Side-chain replacements in a minibinder against nucleoside 2-deoxyribosyltransferase

The target was nucleoside 2-deoxyribosyltransferase from Variovorax guangxiensis. Its site comprised helices and loops presenting hydrophobic side chains, charged groups and exposed backbone.

Target sequence: MPTRPRVYLAGPDVFRPDAEQHFAMLAAVCERHGLEALSPFDGEVDATSAQAIYDANMAKLRAADGVVANLAPFRGEEPDSGTVFEVGVAAARGVPVVGYGAQKLAPGLAGAVTLAESAEEAIRVMAGVLKQRP

Starting minibinder: GTVYLDIYIRDGLMIIEATLRTGTATKSMTSSFDEFPYALRSAIREAGITDKETRRKIRARVFEAVNRVREYMREHNLDTSDDIFKRTLPV

A model of the two together, with the target as the first chain:
Amino acid sequence: MPTRPRVYLAGPDVFRPDAEQHFAMLAAVCERHGLEALSPFDGEVDATSAQAIYDANMAKLRAADGVVANLAPFRGEEPDSGTVFEVGVAAARGVPVVGYGAQKLAPGLAGAVTLAESAEEAIRVMAGVLKQRP
Amino acid sequence: GTVYLDIYIRDGLMIIEATLRTGTATKSMTSSFDEFPYALRSAIREAGITDKETRRKIRARVFEAVNRVREYMREHNLDTSDDIFKRTLPV
């Protein structure tokens, strides 16, 4: 039997004071929709190296069948630049991306992302997209 | 337990130094703001803090302090390498 589809949870949510609880909640939503969540806090990460953090997250992104991205404004009016980079990688690889937290996106980003009203809705939309894959 | 914070700017980056003291365990970390969430998570783990609620409290109080300093620096356009803030946070 095929394994559950995996979704990478992109976004600046690691900067939330409640990040562990937040990722646990998102993972639970993913589970309810038949998806396995991959988050930046999964596994051991060498916190003393930006390269190691990047490599760990990129490995998760490469393992994912879809990306659910928090595109809420971060450090100003724009979404997190690291998250936008990850969306770009997913889009270039043909991996579906559903975003939330934003009402309007710059043209380059808008073309790569389906927007949803919330994280929960984004996960549900992603589950539907991935259900139709072989 | 107690968390000591020392926050300053180096080469245009906000640097956070934290020391966690819980019981007999002492663990220190240093990171830039961009790496801080991962560094704090690792320091809490390496200090042997496994209780979920204790981890939540430490993160909440430390992040609140760090974010307040960050907002203060942005509001006042502080961009120096001098030590700006030291905090002692009970947990």

Initially, the binder's first helix lay against target V14, F15, F41 and I53, while its second ran past target P17, E20 and Q21. Both approached target R75. Each design was made from the best so far, the current lead, and compared with it. All structures, and all gains, losses and ties in binding, were computed rather than measured.

1. The predicted effect of F33Y/R56Y on binding was positive. In the first helix, Y33 kept the phenylalanine's contacts with target F15 and R75. In the second, Y56 lay against target P17 and D18, whereas the arginine had met Q21. Aromatic packing on proline may have helped, although neither replacement was tested alone. Both were carried forward.

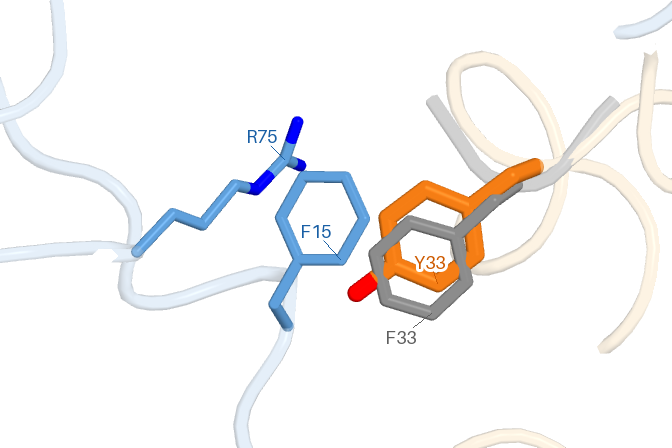
F33Y beside target F15 and R75, with the old side chain gray, the new one orange and target residues blue. Dashes in these pictures mark polar contacts in a single prediction; the text follows the consensus of the predictions, so the two can differ.

2. Predicted binding after A39P/A60G deteriorated sharply. Binder A39 had only grazed target A47, and binder A60 target P17, yet the variant could not be placed reliably on the target. Proline interrupts helical hydrogen bonding and glycine adds flexibility, so the helices themselves may have suffered.

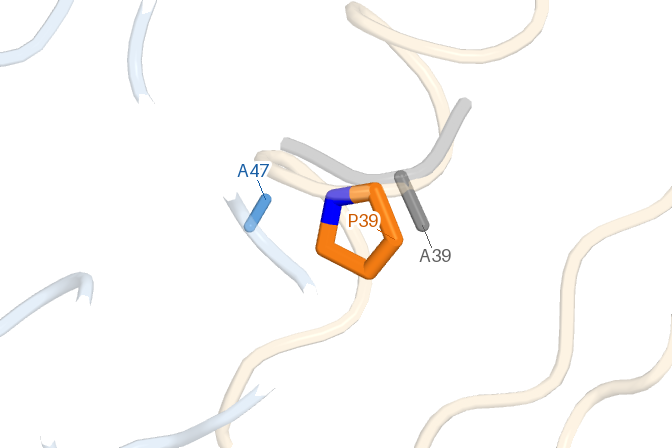
A39P beside target A47.

3. The E35A/Y38L variant was predicted to keep roughly the same affinity. Alanine gave up most of the glutamate's packing on target A50 and I53. Leucine retained target F41 and I53 but lost the tyrosine's wider contacts, including its hydrogen bond to N57. The contacts did not explain this tolerance, and the current lead stood.

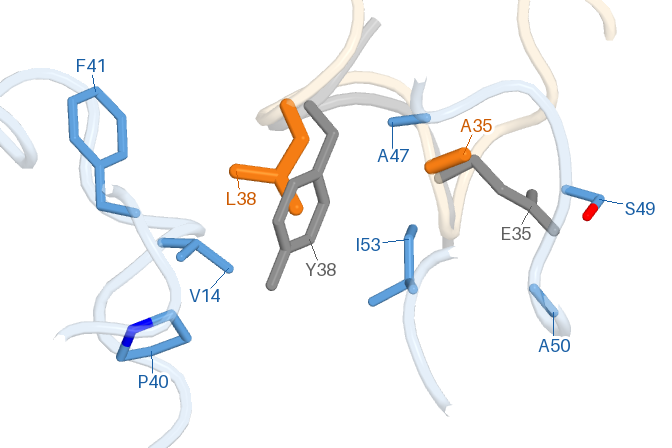
E35A/Y38L with target V14, P40, F41, A47, S49, A50 and I53.

4. The binder bearing A39Y/R70Y was modelled as engaging the target far more tightly than the current lead. Where alanine had scarcely reached, Y39 packed against target A47, T48 and I53 and hydrogen-bonded to the backbone of T48 and S49. Y70 exchanged a positive charge near target R75 for packing and a hydrogen bond with it. Binder S42 and R45 also gained bonds to target backbone, although binder Y56 left target P17 and D18. Better loop coverage and relief of repulsion were both plausible causes, and this design became the lead.

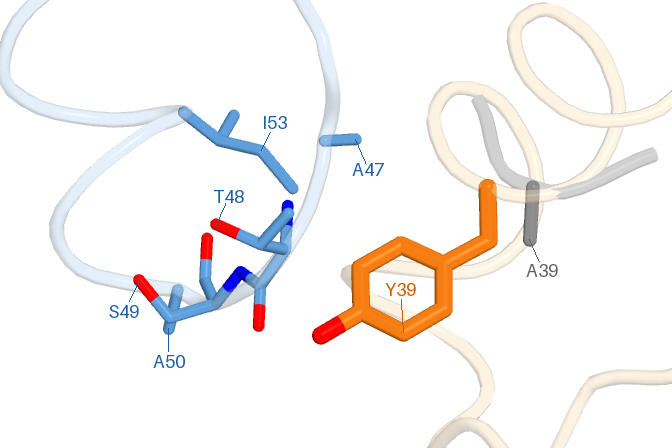
A39Y with target A47, T48, S49, A50 and I53.

5. The computed effect of S42K/F63M/E71D on binding was positive. Binder S42 had bonded to the backbone of target V45 and A47; lysine instead lay along D46 and A47 and formed a salt bridge with D46, which plausibly suited this acidic loop. In the second helix, M63 preserved packing on target F15 and P17, while position 71 made no persistent contact before or after. All three were carried forward, their contributions unresolved.

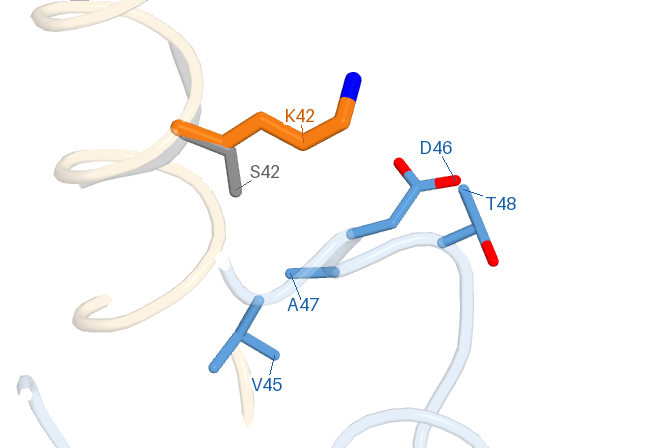
S42K with target V45, D46, A47 and T48.

6. Modelled binding after E35D/Y38F remained comparable. D35 still met target A50 and I53, and F38 kept the ring's contacts with target V14, P40, F41 and I53. The hydrogen bond to target N57 disappeared with the hydroxyl, suggesting that it contributed little. Neither replacement was adopted.

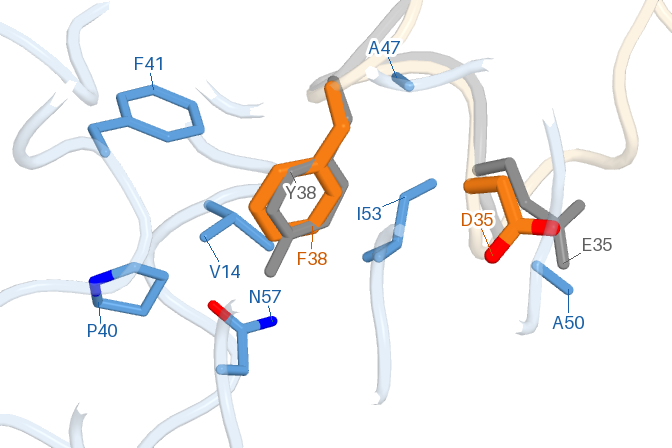
E35D/Y38F with target V14, P40, F41, A47, A50, I53 and N57.

7. The Y56R/R74Q variant lost much of its predicted affinity. In the current lead's second helix, Y56 lay against target E20 and Q21, and R74 contacted target R75 and bonded to its backbone. No dependable complex emerged to explain the loss, and arginine at position 56 had been accommodated in the starting binder.

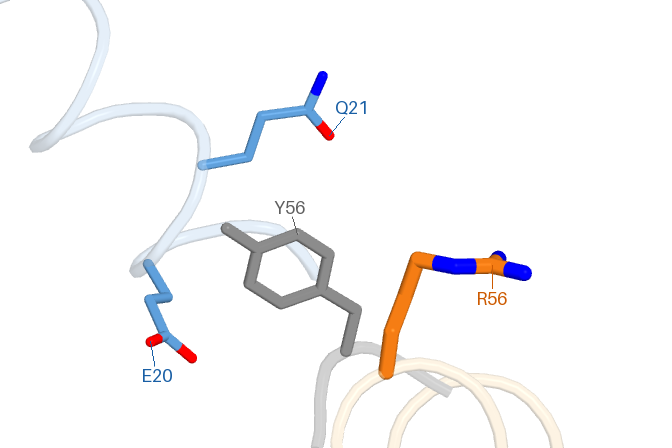
Y56R beside target E20 and Q21.

8. The binder bearing E35D/Y56W/R74E was expected to engage the target about as tightly as the current lead. D35 maintained packing on target A50 and I53, as W56 did on target E20 and Q21. E74 lost touch with target R75, and binder R55 lost its salt bridge to target E20. Binder R74 thus appeared dispensable in this setting, but the lead was unchanged.

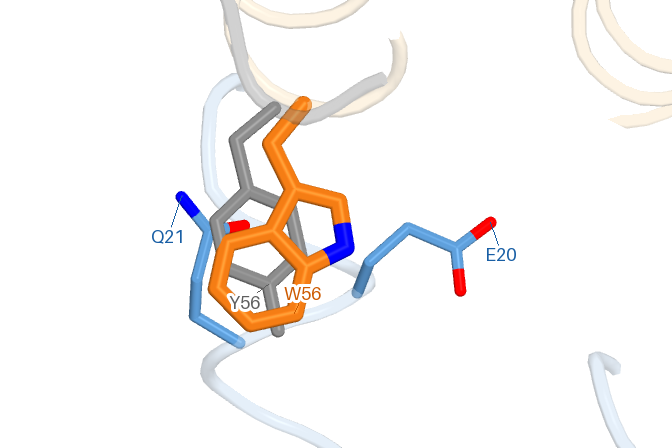
Y56W beside target E20 and Q21.

9. The predicted effect of R59Y/Y70T on binding was neutral. Y59 kept the arginine's contact with target F41, adding packing on A19 and a hydrogen bond to the V14 backbone. The shorter T70 no longer held target R75. A gain at one position may have offset a loss at the other, and the pair was not retained.

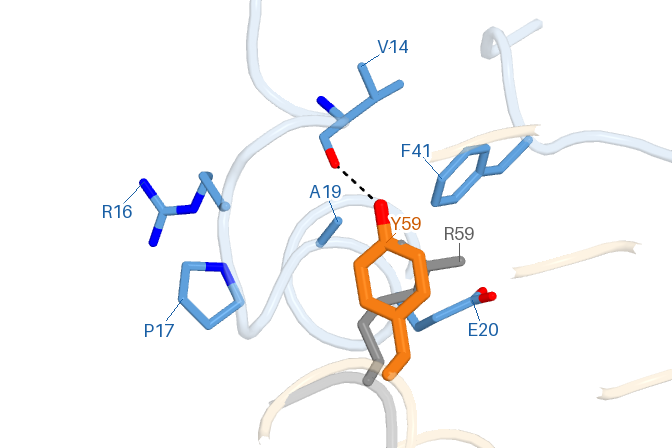
R59Y with target V14, R16, P17, A19, E20 and F41.

10. Computed binding after Y33L/R59E/E64R deteriorated. Position 33 exchanged target F15 for R75, while position 64 stayed against target P17. E59 lost the contact with target F41 and brought a negative charge near target E20. Repulsion was a reasonable explanation, though hydrogen bonds from binder R41 and Y70 also disappeared.

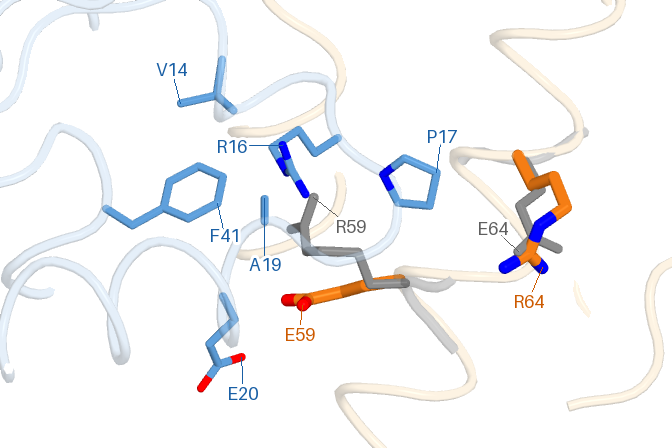
R59E/E64R with target V14, R16, P17, A19, E20 and F41.

11. The R41K/R45E variant kept approximately the same predicted affinity. Binder R41 had formed a salt bridge with target E20 and bonded to the backbone of target F41; lysine simply rested against target F41 and V45. Binder E45 only brushed target E44, on which the arginine had packed. These arginine contacts seemed replaceable, but the current lead remained.

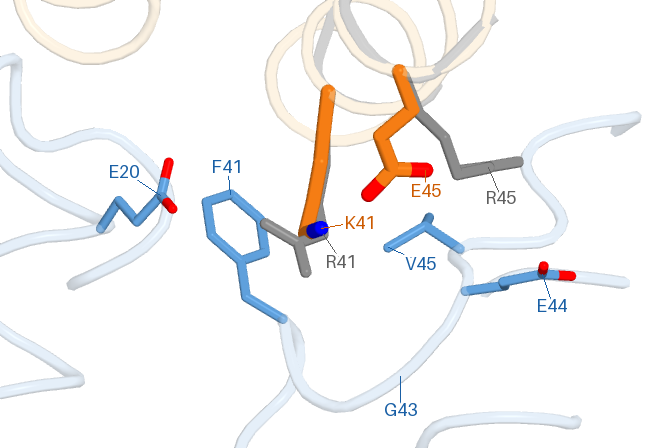
R41K/R45E with target E20, F41, G43, E44 and V45.

12. The binder bearing P37M/Y38V/Y70W was predicted to engage the target far less tightly than the current lead. Binder P37 and Y38 had together covered target V14, F15, P40, F41 and I53, while Y70 held target R75. The variant's placement was uncertain. A longer residue at 37 beside a short, branched one at 38 may have fitted the hydrophobic patch poorly, although the bulky tryptophan could also have contributed.

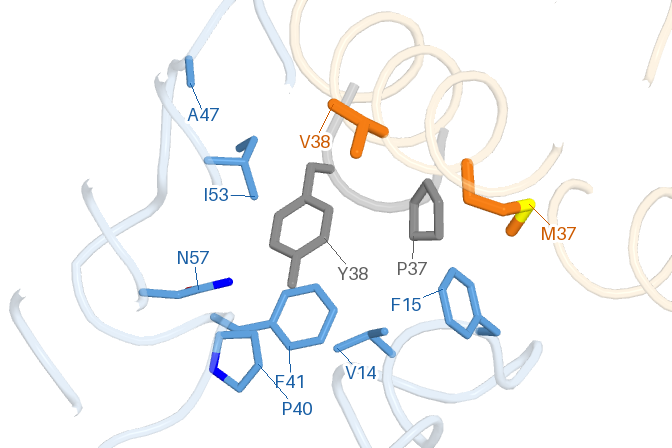
P37M/Y38V with target V14, F15, P40, F41, A47, I53 and N57.

13. The modelled effect of P37S/R41W/R59L on binding was strongly negative. The replacements removed the proline against target V14 and F15 and the arginines flanking target F41, and no trustworthy arrangement was found. Polar serine may have suited the patch poorly, or tryptophan may have crowded it. As in design 12, the loss of binder P37 was not isolated.

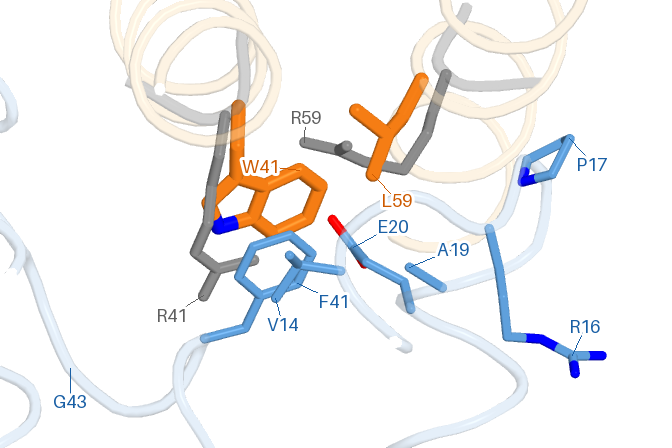
R41W/R59L, with the variant overlaid on the earlier design's pose, among target V14, R16, P17, A19, E20, F41 and G43.

14. Predicted binding after Y38H/R59N remained comparable. H38 kept a ring against target P40, F41 and I53 but lost V14 and N57. N59 traded packing on target F41 for hydrogen bonds to the backbone of target R16 and P17, which may have compensated. The current lead was kept.

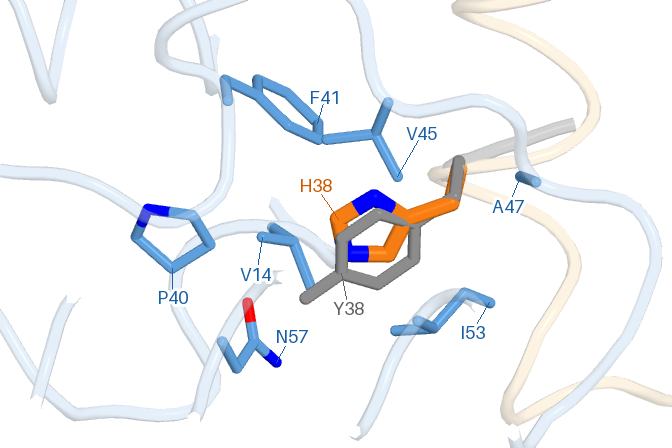
Y38H with target V14, P40, F41, V45, A47, I53 and N57.

15. The D34N/N67A variant lost predicted affinity. In the first helix, the salt bridge from D34 to target R75 became a hydrogen bond from an uncharged amide. In the second, alanine could not reproduce the bond from N67 to the backbone of target F15. Binder Y70 also lost its bond to target R75. These polar contacts probably mattered, at least collectively.

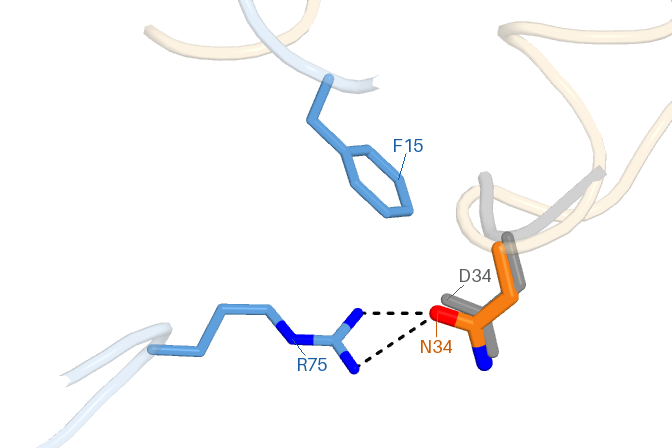
D34N beside target F15 and R75.

16. The binder bearing E35K/R59M was computed to engage the target far less tightly than the current lead. Whereas E35 had rested on target A50 and I53, K35 met target V45, A47, I53 and N57 and approached the like charge of target K60. M59 left target F41 and only skimmed P17. The whole binder shifted, bringing its L13 and I15 onto target T48 while separating D34 from target R75 and Y38 from target V14 and P40. The charge reversal may have driven this, although methionine's part was unknown.

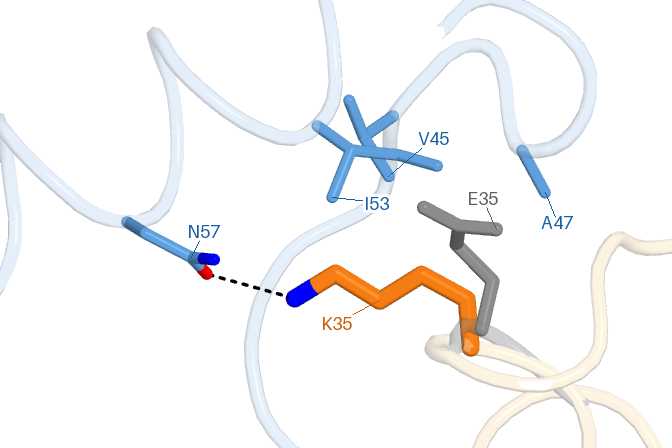
E35K, with the old binder overlaid on the new pose, among target V45, A47, I53 and N57.

17. The expected effect of Y33M/E35D/R55L on binding was strongly negative. Binder Y33 had packed against target F15, E35 against target A50 and I53, and R55 had paired with target E20. The new contacts could not be assigned with confidence. Since E35D had been tolerated in designs 6 and 8, suspicion fell on Y33M, R55L or their combination.

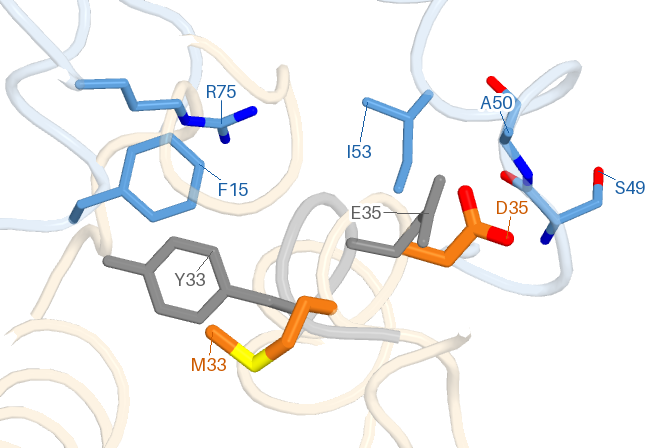
Y33M/E35D, with the variant overlaid on the earlier design's pose, among target F15, S49, A50, I53 and R75.

18. Modelled binding after R55F/N67H deteriorated. F55 touched target E20 but could not replace the salt bridge. H67 preserved the bond to the backbone of target F15 and added packing on F15 and P17. Elsewhere, binder K42 lost packing on target D46, and Y70 its bond to target R75. These losses may have outweighed the new contacts.

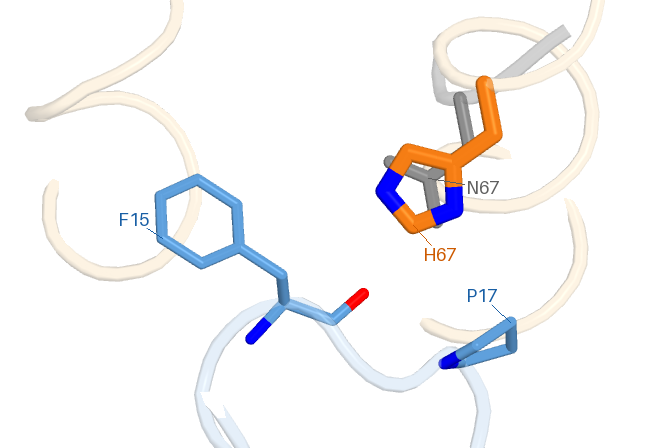
N67H beside target F15 and P17.

The best overall was design 5, which carried F33Y/A39Y/S42K/R56Y/F63M/R70Y/E71D. Its interface was modelled with confidence, and its predicted binding was far better than that of the starting binder.

Final sequence: GTVYLDIYIRDGLMIIEATLRTGTATKSMTSSYDEFPYYLRKAIREAGITDKETRYKIRARVMEAVNRVYDYMREHNLDTSDDIFKRTLPV

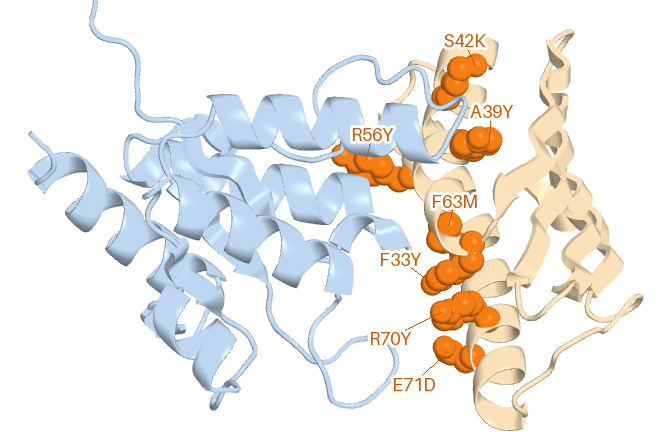
The final complex, with the target pale blue, the binder pale orange and side chains differing from the start as orange spheres.

Taken together, the predictions favored a first helix that covered target V14, F15, P40, F41 and I53 with an aromatic residue at 33, proline at 37, and a ring or leucine at 38. They also favored combinations that placed tyrosine at 39 against the target's A47 to S49 loop and lysine at 42 beside target D46. Around this core, the preferred binder offered D34 and an uncharged Y70 to target R75, R55 and an aromatic residue at 56 to target E20, and a hydrogen-bonding side chain at 67 to the backbone of target F15. Binder positions 45, 59 and 74 accepted quite different residues in some combinations.

The predictions disfavored designs that introduced proline at 39 with glycine at 60, placed an acid at 59 or a base at 35, or gave up P37, the ring at 33, or the charges at 34 and 55. Because every design combined replacements, each of these preferences remained an inference.